The surface this binder covers is a patch of helices and neighboring loops, part greasy and part polar, on a bacterial glycosyltransferase family 8 protein. The binder is an 87-residue miniprotein that meets it mainly with its fourth helix. All structures and outcomes here are computed, and none has been measured in the lab.

Target sequence: MLNFLYCLDSNYNQQFLTSFRSVLDNLDEKANFFVIHKNPATLNQLIANVNFEHSNINELKIYKFKEEIKEFPNLENNHISEATYYRFFLDNYINKNIENIIYLDCDIICLNNPKIYLMNSYLN

Starting binder: SNVNFKNGADFRAGDTEEDRARFIAALEREIAANGGDPTLVELLEAYKALSDDDRKALKIDAAGKTADELLRMVKLWRDVMREVRAN

Predicted structure:
């Protein structure tokens, strides 16, 4: 079963929803979705207003990022969010028995079957 | 369309009206540079048709993206934001 990871904060909620919809539109099998979020309440509020019921969602879990990190590298770049670094803490949130997690940037627009991202993630 | 955007401040739609106006002007320049590419034209039209609030909330960094990818993003953004507001 495919397993996708998104990491974001409130600045990217709308981008996440758009990316998530694009992935669901191109899935042909069930998948799990994991989200590590700085402030999950802001995302949950938006999700409640949008119909994301889809037969290929096996599980959607949204976790609050709770690590005490004072500085992340390269934040001086205007387009690097600290949330891109949350993925390095995934073992604190997601069951370690899940071996193949595909990380998706919040601004990824899926144009084809999202399995292509597994190949890209593995090779890079 | 296969038009890829380069890194640059002009290809980011930020929070200010000046940032968004600069992005529009950059798209107009890309349209001219690419012989009126229909995907770029449709992208500009779709972006300008968004409400002011939806343009403010949509954060675009075009670097490393194709015109087709951005167009699908803008259209999907429009549709998701309409759903968010309908409830």
């Amino acid at each position: 079963m495919l397993n996708f990871l998104y990491c974001l904060d409130s600045n990217y909620n709308q981008q996440f929803l758009t990316s998530f919809r694009s992935v669901l539109d191109n899935l042909d099998e069930k998948a799990n979705f994991f989200v590590i979020h700085k402030n999950p309440a802001t995302l949950n509020q938006l999700i409640a207003n949008v119909n994301f019921e889809h037969s290929n969602i096996n599980e959607l879990k949204i976790y609050k990022f709770k690590e005490e990190i004072k500085e992340f590298p390269n934040l001086e770049n205007n387009h690097i969010s600290e949330a891109t670094y949350y993925r390095f803490f995934l073992d604190n949130y997601i069951n370690k028995n899940i071996e193949n997690i595909i990380y998706l940037d919040c601004d990824i627009i899926c144009l084809n079957n999202p399995k292509i991202y597994l190949m890209n993630s593995y090779l890079n | 369309s296969n038009v890829n955007f380069k890194n640059g401040a002009d290809f980011r739609a930020g929070d200010t009206e000046e940032d968004r106006a600069r992005f529009i002007a950059a798209l107009e320049r890309e349209i001219a540079a690419n012989g009126g590419d229909p995907t770029l034209v449709e992208l500009l039209e779709a972006y300008k048709a968004l409400s002011d609030d939806d343009r403010k909330a949509l954060k675009i960094d075009a670097a490393g993206k194709t015109a087709d990818e951005l167009l699908r993003m803008v259209k999907l953004w429009r549709d998701v934001m309409r759903e968010v507001r309908a409830n």

Each mutant carries one or more replacements in the binder and is compared with the baseline, the best design up to that point.

## Position 19

What does a slightly longer acid do in the first helix? D19E is predicted to bind better, and it becomes the baseline. Neither Asp19 nor Glu19 touches the target steadily. At the binder's tail, Asn87 loses its hydrogen bond to the backbone of target Asn49, while the backbone of Val84 gains one to the same residue. That exchange does not readily explain the result.

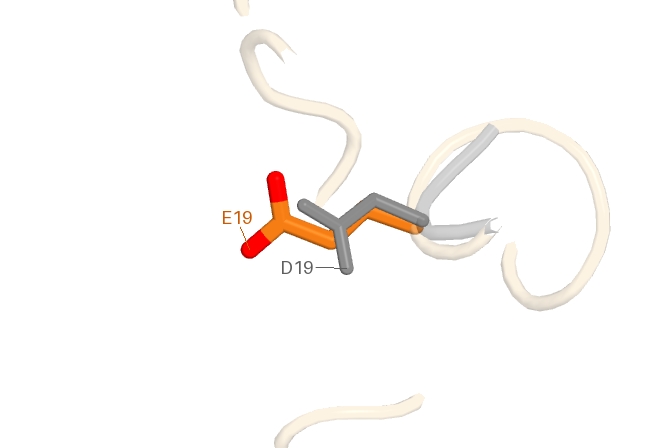
D19E, with no target residue near enough to draw; in close-ups the old side chain is gray, the new one orange and target residues blue. Dashes in these pictures mark polar contacts in a single prediction; the text counts only contacts that most of the models share.

## A ring at 69

How does an aromatic ring fare in place of a glutamate on the fourth helix? E69F is a predicted loss. Phe69 rests against target Leu111 just as Glu69 does, so the greasier side chain finds no new partner. Meanwhile binder Arg72 loses its hydrogen bond to the Leu111 backbone, which may account for the cost.

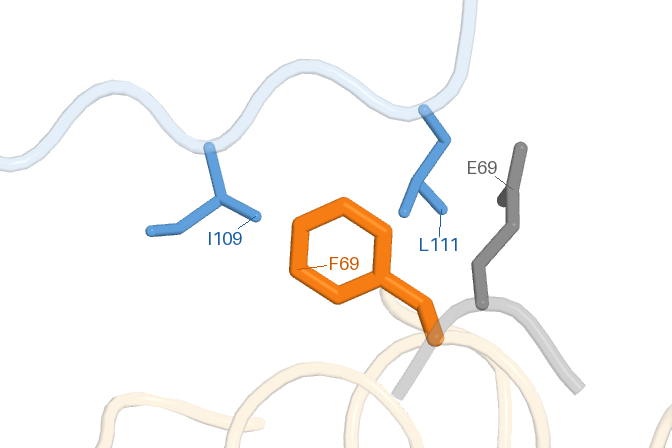
E69F beside target Ile109 and Leu111.

## Positions 69 and 84

What about proline at 69 together with leucine at 84? E69P/V84L comes out behind in the prediction. Pro69 still touches target Leu111. Leu84 gives up valine's backbone hydrogen bond to target Asn49 and leans on target Leu46 and Val50, while binder Asn87 regains its bond to Asn49. The whole pose shifts. Proline can disturb a helix and leucine needs more room than valine, so either could be responsible.

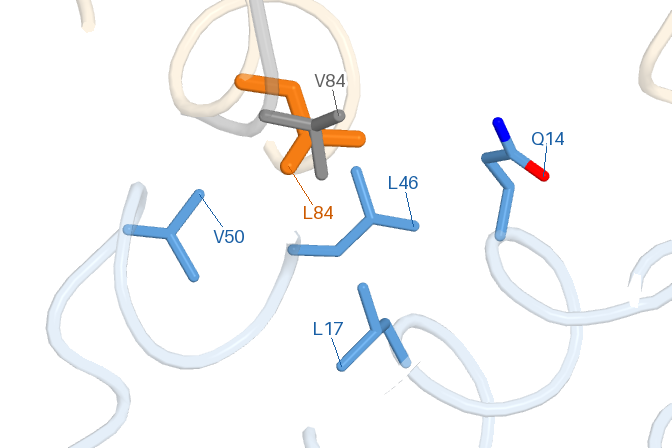
V84L among target Gln14, Leu17, Leu46 and Val50.

## Reversing the charge at 83

What happens when an acid on the fourth helix turns basic? E83R is predicted to boost binding and is carried forward. Glu83 forms a salt bridge with target Arg21, whereas Arg83 puts a positive charge near that arginine and lies against target Val50. The hydrogen bond to target Asn49 passes from binder Val84 back to Asn87. Like charges repel, so these contacts leave the gain unexplained, though they suggest the salt bridge is dispensable.

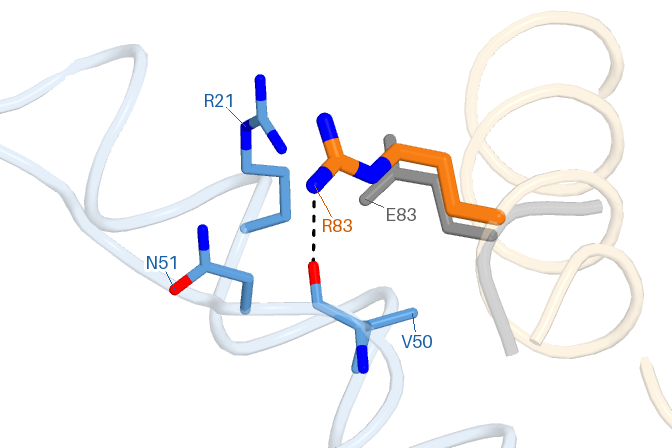
E83R with target Arg21, Val50 and Asn51.

## Positions 55 and 83

How does the binder respond to exchanging a pair of arginines? With R55K/R83Q, predicted binding is improved, and both replacements enter the baseline. Position 55, in the third helix, has no steady target contact before or after. Gln83 stays against target Val50 and removes the like charge beside target Arg21, while binder Asn87 lets go of target Asn49. Relief of repulsion is a plausible reason, but neither replacement is tested alone on this baseline.

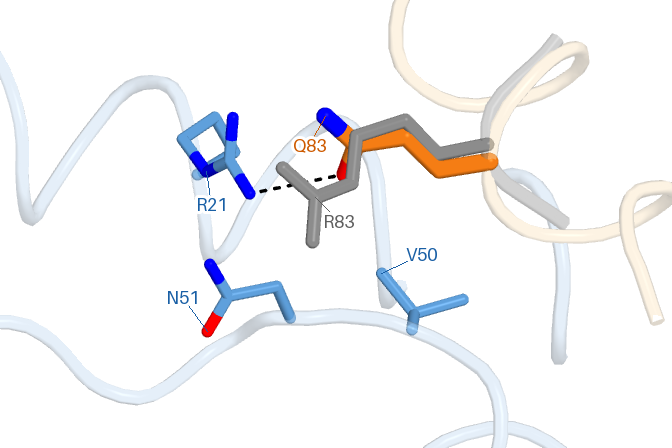
R83Q with target Arg21, Val50 and Asn51.

## Positions 31, 69, 72 and 83

What comes of changing the first and fourth helices together? I31V/E69D/R72Y/Q83E comes out ahead in the prediction and takes over as the baseline. Position 31 makes no steady target contact, and Asp69 keeps glutamate's contact with target Leu111. Tyr72 drops arginine's hydrogen bond to the Leu111 backbone, but lies against both Leu111 and target Asp25 and hydrogen-bonds to the latter.

Glu83 restores the salt bridge with target Arg21, still touches target Val50 and bonds to the backbone of target Asn51. Binder Lys65 also settles against Leu111 as Met73 leaves it. This mutant alone cannot show which replacement deserves the credit.

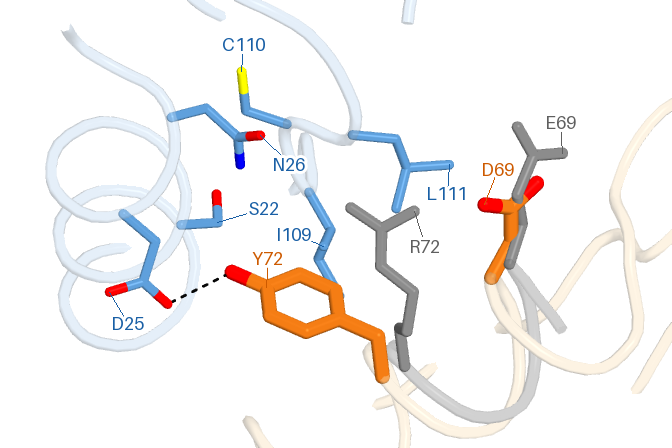
R72Y/E69D near target Ser22, Asp25, Asn26, Ile109 and Leu111.

## Position 76

Is there room for a ring in the middle of the fourth helix? L76F is predicted to bind far worse. Phe76 meets the same target residues as leucine: Thr18, Arg21 and Ser22. Around it, however, binder Tyr72 and Glu83 lose their hydrogen bonds to target Asp25 and Asn51, and Val80 leaves target Leu17. New bonds from binder Lys59 to target Tyr12 and from Asn87 to target Asn49 do not compensate. The larger ring probably unsettles a snug fit.

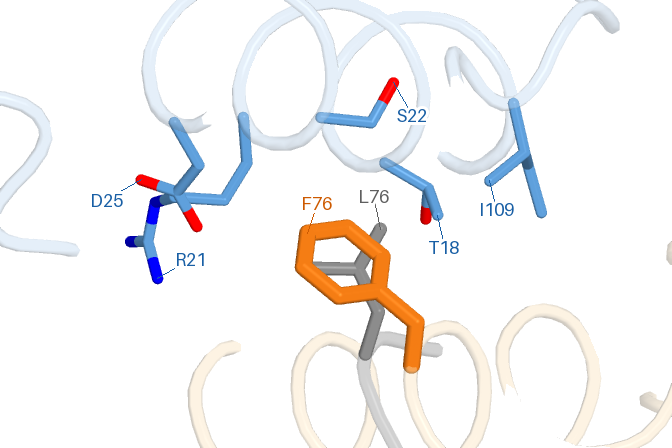
L76F against target Thr18, Arg21 and Ser22.

## Leucine at 72

Can a smaller, purely greasy side chain stand in for the tyrosine? Y72L brings a large predicted loss. Tyr72 spans target Asp25 and Leu111, but Leu72 only grazes Leu111 and has no hydroxyl to offer Asp25. Binder Met73 regains contact with Leu111, evidently too little to replace the tyrosine's reach and hydrogen bond.

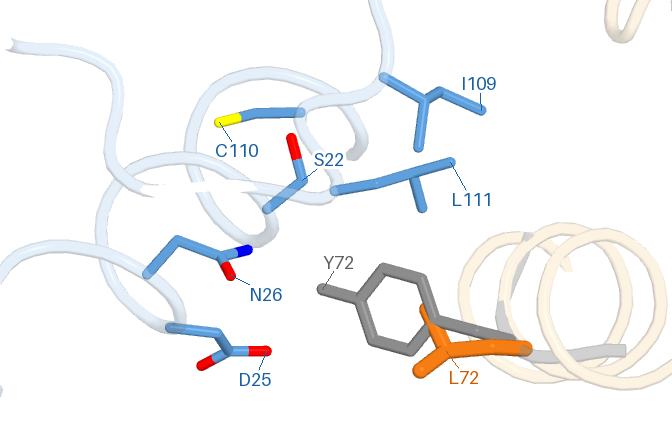
Y72L near target Asp25, Ile109 and Leu111.

## An amide at 83

What does neutralizing this glutamate do on its own? With E83Q, predicted binding is essentially unchanged, and the baseline keeps Glu83. Gln83 holds on to target Val50 but loses the salt bridge to target Arg21 and the hydrogen bond to target Asn51. Binder Val84 also slips off Val50. Those polar bonds seem to be worth little overall, perhaps because water competes for them, so Q83E is unlikely to have driven the earlier combined gain.

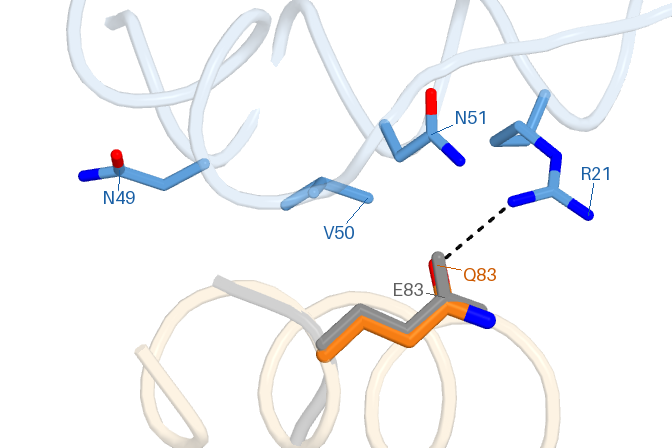
E83Q with target Arg21, Asn49, Val50 and Asn51.

## Positions 80 and 84

How do longer side chains fare in place of two valines on the fourth helix? V80I/V84K is predicted to diminish binding sharply. In the baseline, Val80 nestles against target Leu17, Thr18 and Arg21, and Val84 against target Val50. The mutant yields no reliable pose, so its contacts cannot be read. Crowding at 80 or a charge on the greasy patch at 84 could each be the cause.

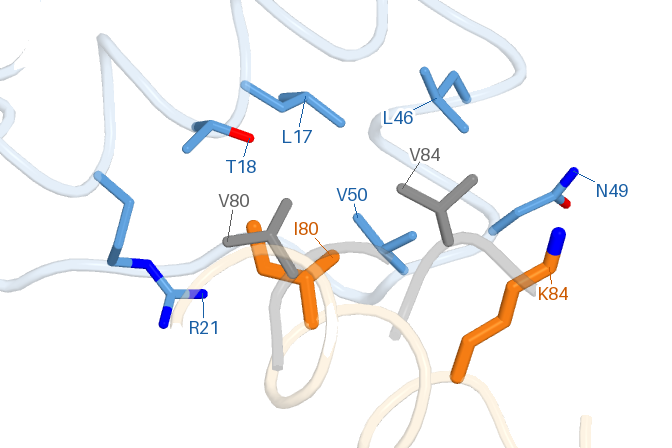
V80I/V84K with target Leu17, Thr18, Arg21, Leu46 and Val50.

## Phenylalanine at 72

Does the tyrosine's hydroxyl matter if its ring stays? Y72F is predicted to bind worse. Phe72 lies against target Ile109 and Leu111 but no longer touches or bonds to target Asp25, and binder Lys65 loses Leu111. The drop is smaller than with leucine, suggesting that the ring supplies useful packing and the hydroxyl adds to it by engaging Asp25.

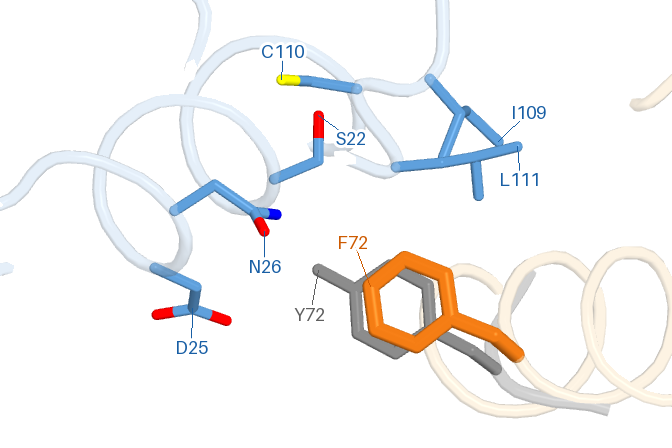
Y72F near target Asp25, Ile109 and Leu111.

## Position 77

Are tryptophan and tyrosine interchangeable here? Predicted binding is reduced with W77Y. Trp77, on the fourth helix, covers target Gln14, Gln15 and Thr18, while Tyr77 reaches only Thr18. Binder Val84 also loses target Val50. The broad double ring of tryptophan seems better suited to lying across the two glutamines.

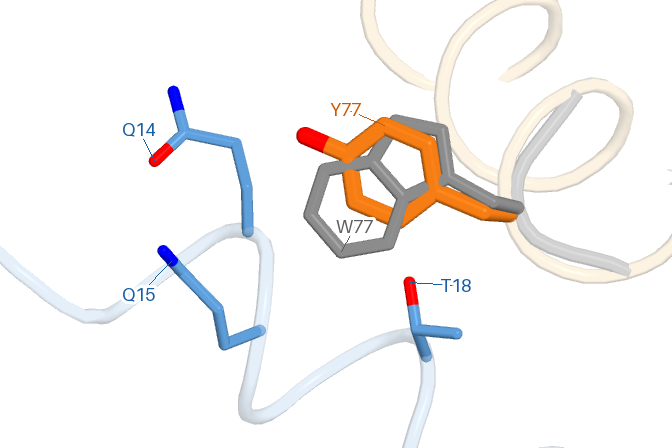
W77Y beside target Gln14, Gln15 and Thr18.

## Positions 40, 72, 81 and 84

What follows from replacements spread over the second and fourth helices? L40D/Y72R/M81L/V84L falls far behind in the prediction. Position 40 has no steady target contact either way. Arg72 keeps target Leu111 but loses target Asp25, and Leu81 touches target Gln14 as methionine does. Leu84 extends beyond target Val50 to Gln14, Leu17 and Leu46, but the pose shifts and binder Glu83 loses its bond to target Asn51.

Losing the tyrosine is a likely contributor, given the single replacements at 72, though Asp40 might also weaken the binder's own fold. Both mutants with Leu84 shift the pose, hinting that it is too bulky.

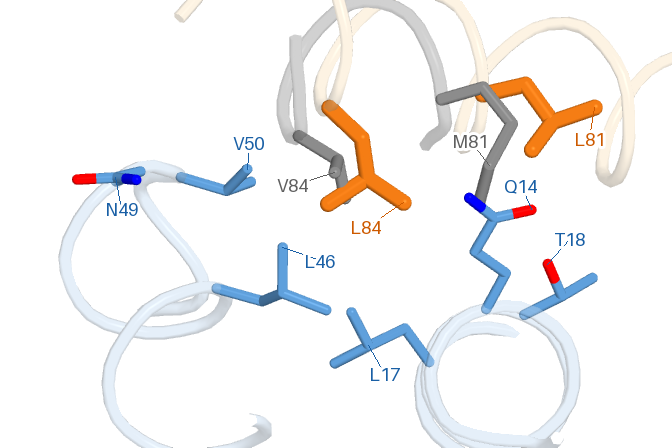
V84L/M81L among target Gln14, Leu17, Leu46 and Val50.

## Positions 69, 72, 76 and 86

What if the fourth helix and the tail change together? D69S/Y72K/L76F/A86Y is predicted to bind much worse, and no dependable pose emerges. It alters the baseline's contacts with target Leu111 at 69, Asp25 and Leu111 at 72, and Thr18, Arg21 and Ser22 at 76, while Ala86 has no steady contact to lose. Phe76 and the removal of Tyr72 are each costly in single mutants, making them the likeliest causes.

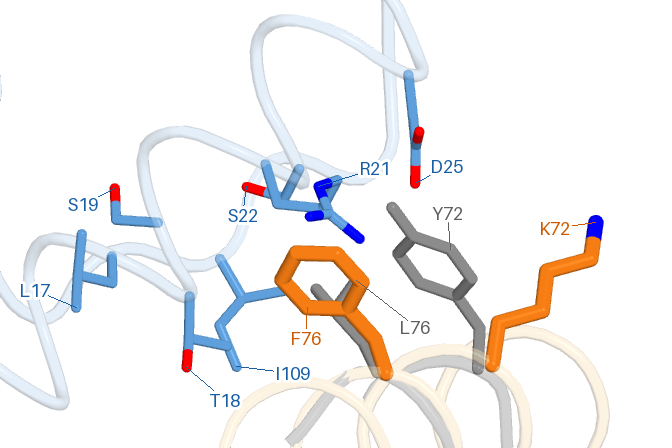
L76F/Y72K, laid onto the baseline's pose, near target Thr18, Arg21, Ser22, Asp25 and Ile109.

## Positions 73 and 84

Can aromatic rings build on two greasy contacts along the fourth helix? The predicted loss for M73W/V84Y is large. Baseline Met73 rests on target Ile109, and Val84 on target Val50. The mutant cannot be placed on the target with confidence. Either rigid ring may be too big for its spot, and the pair does not reveal which.

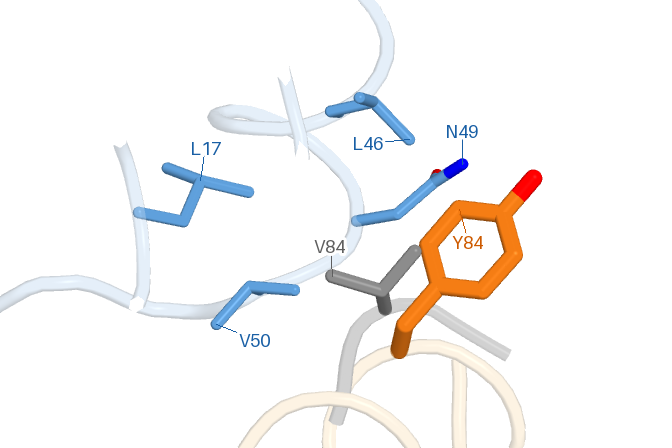
V84Y near target Leu17, Leu46, Asn49 and Val50.

## Arginine at 69

What does a long basic side chain do in place of the short acid? D69R is predicted to diminish binding greatly. Arg69 trades aspartate's contact with target Leu111 for a hydrogen bond to the backbone of target Ile109, and the backbone of binder Leu58 bonds to target Gln15. But binder Lys65 leaves Leu111, Tyr72 loses its bond to target Asp25, and Val80 leaves target Thr18. The arginine seems to make its new bond at the expense of the surrounding fit.

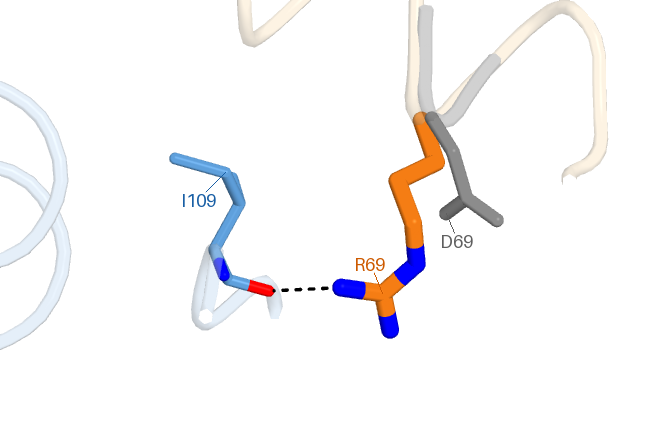
D69R beside target Ile109, with the old binder laid onto the new pose.

## What the target wants

The best design overall is the baseline set by I31V/E69D/R72Y/Q83E. It differs from the start by D19E/I31V/R55K/E69D/R72Y, with position 83 back at its original glutamate. It is predicted to bind far better than the starting binder, with a confidently modelled interface.

Final binder: SNVNFKNGADFRAGDTEEERARFIAALEREVAANGGDPTLVELLEAYKALSDDDKKALKIDAAGKTADDLLYMVKLWRDVMREVRAN

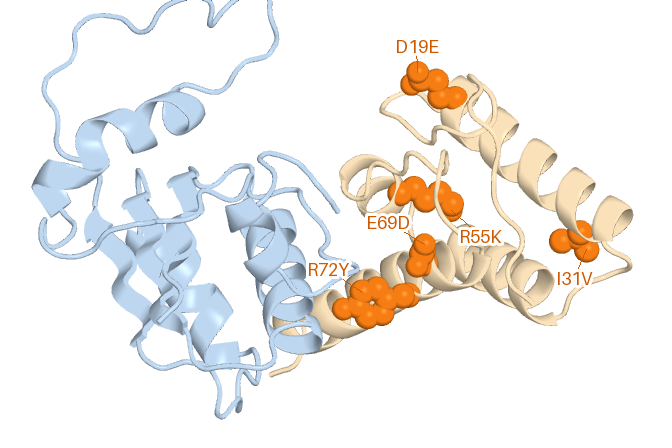
The final complex, with the target pale blue, the binder pale orange and side chains that differ from the start shown as orange spheres.

The predictions favor an interface carried by the binder's fourth helix. They call for tyrosine at 72, with its ring on target Leu111 and its hydroxyl at target Asp25. They prefer leucine at 76 against target Thr18, Arg21 and Ser22, and tryptophan at 77 across target Gln14, Gln15 and Thr18. At 69, beside target Leu111, an acid does better than phenylalanine or arginine. Position 83 is more forgiving, with glutamate and glutamine about equal.

Binder Met73, Val80, Met81 and Val84 complete the packing against target Ile109, Leu17, Gln14 and Val50, respectively. They seem best kept, although they are only ever replaced in combinations. The predictions argue against extra bulk at 76, and more tentatively at 73, 80 and 84, and against any new contact that displaces the neighboring ones.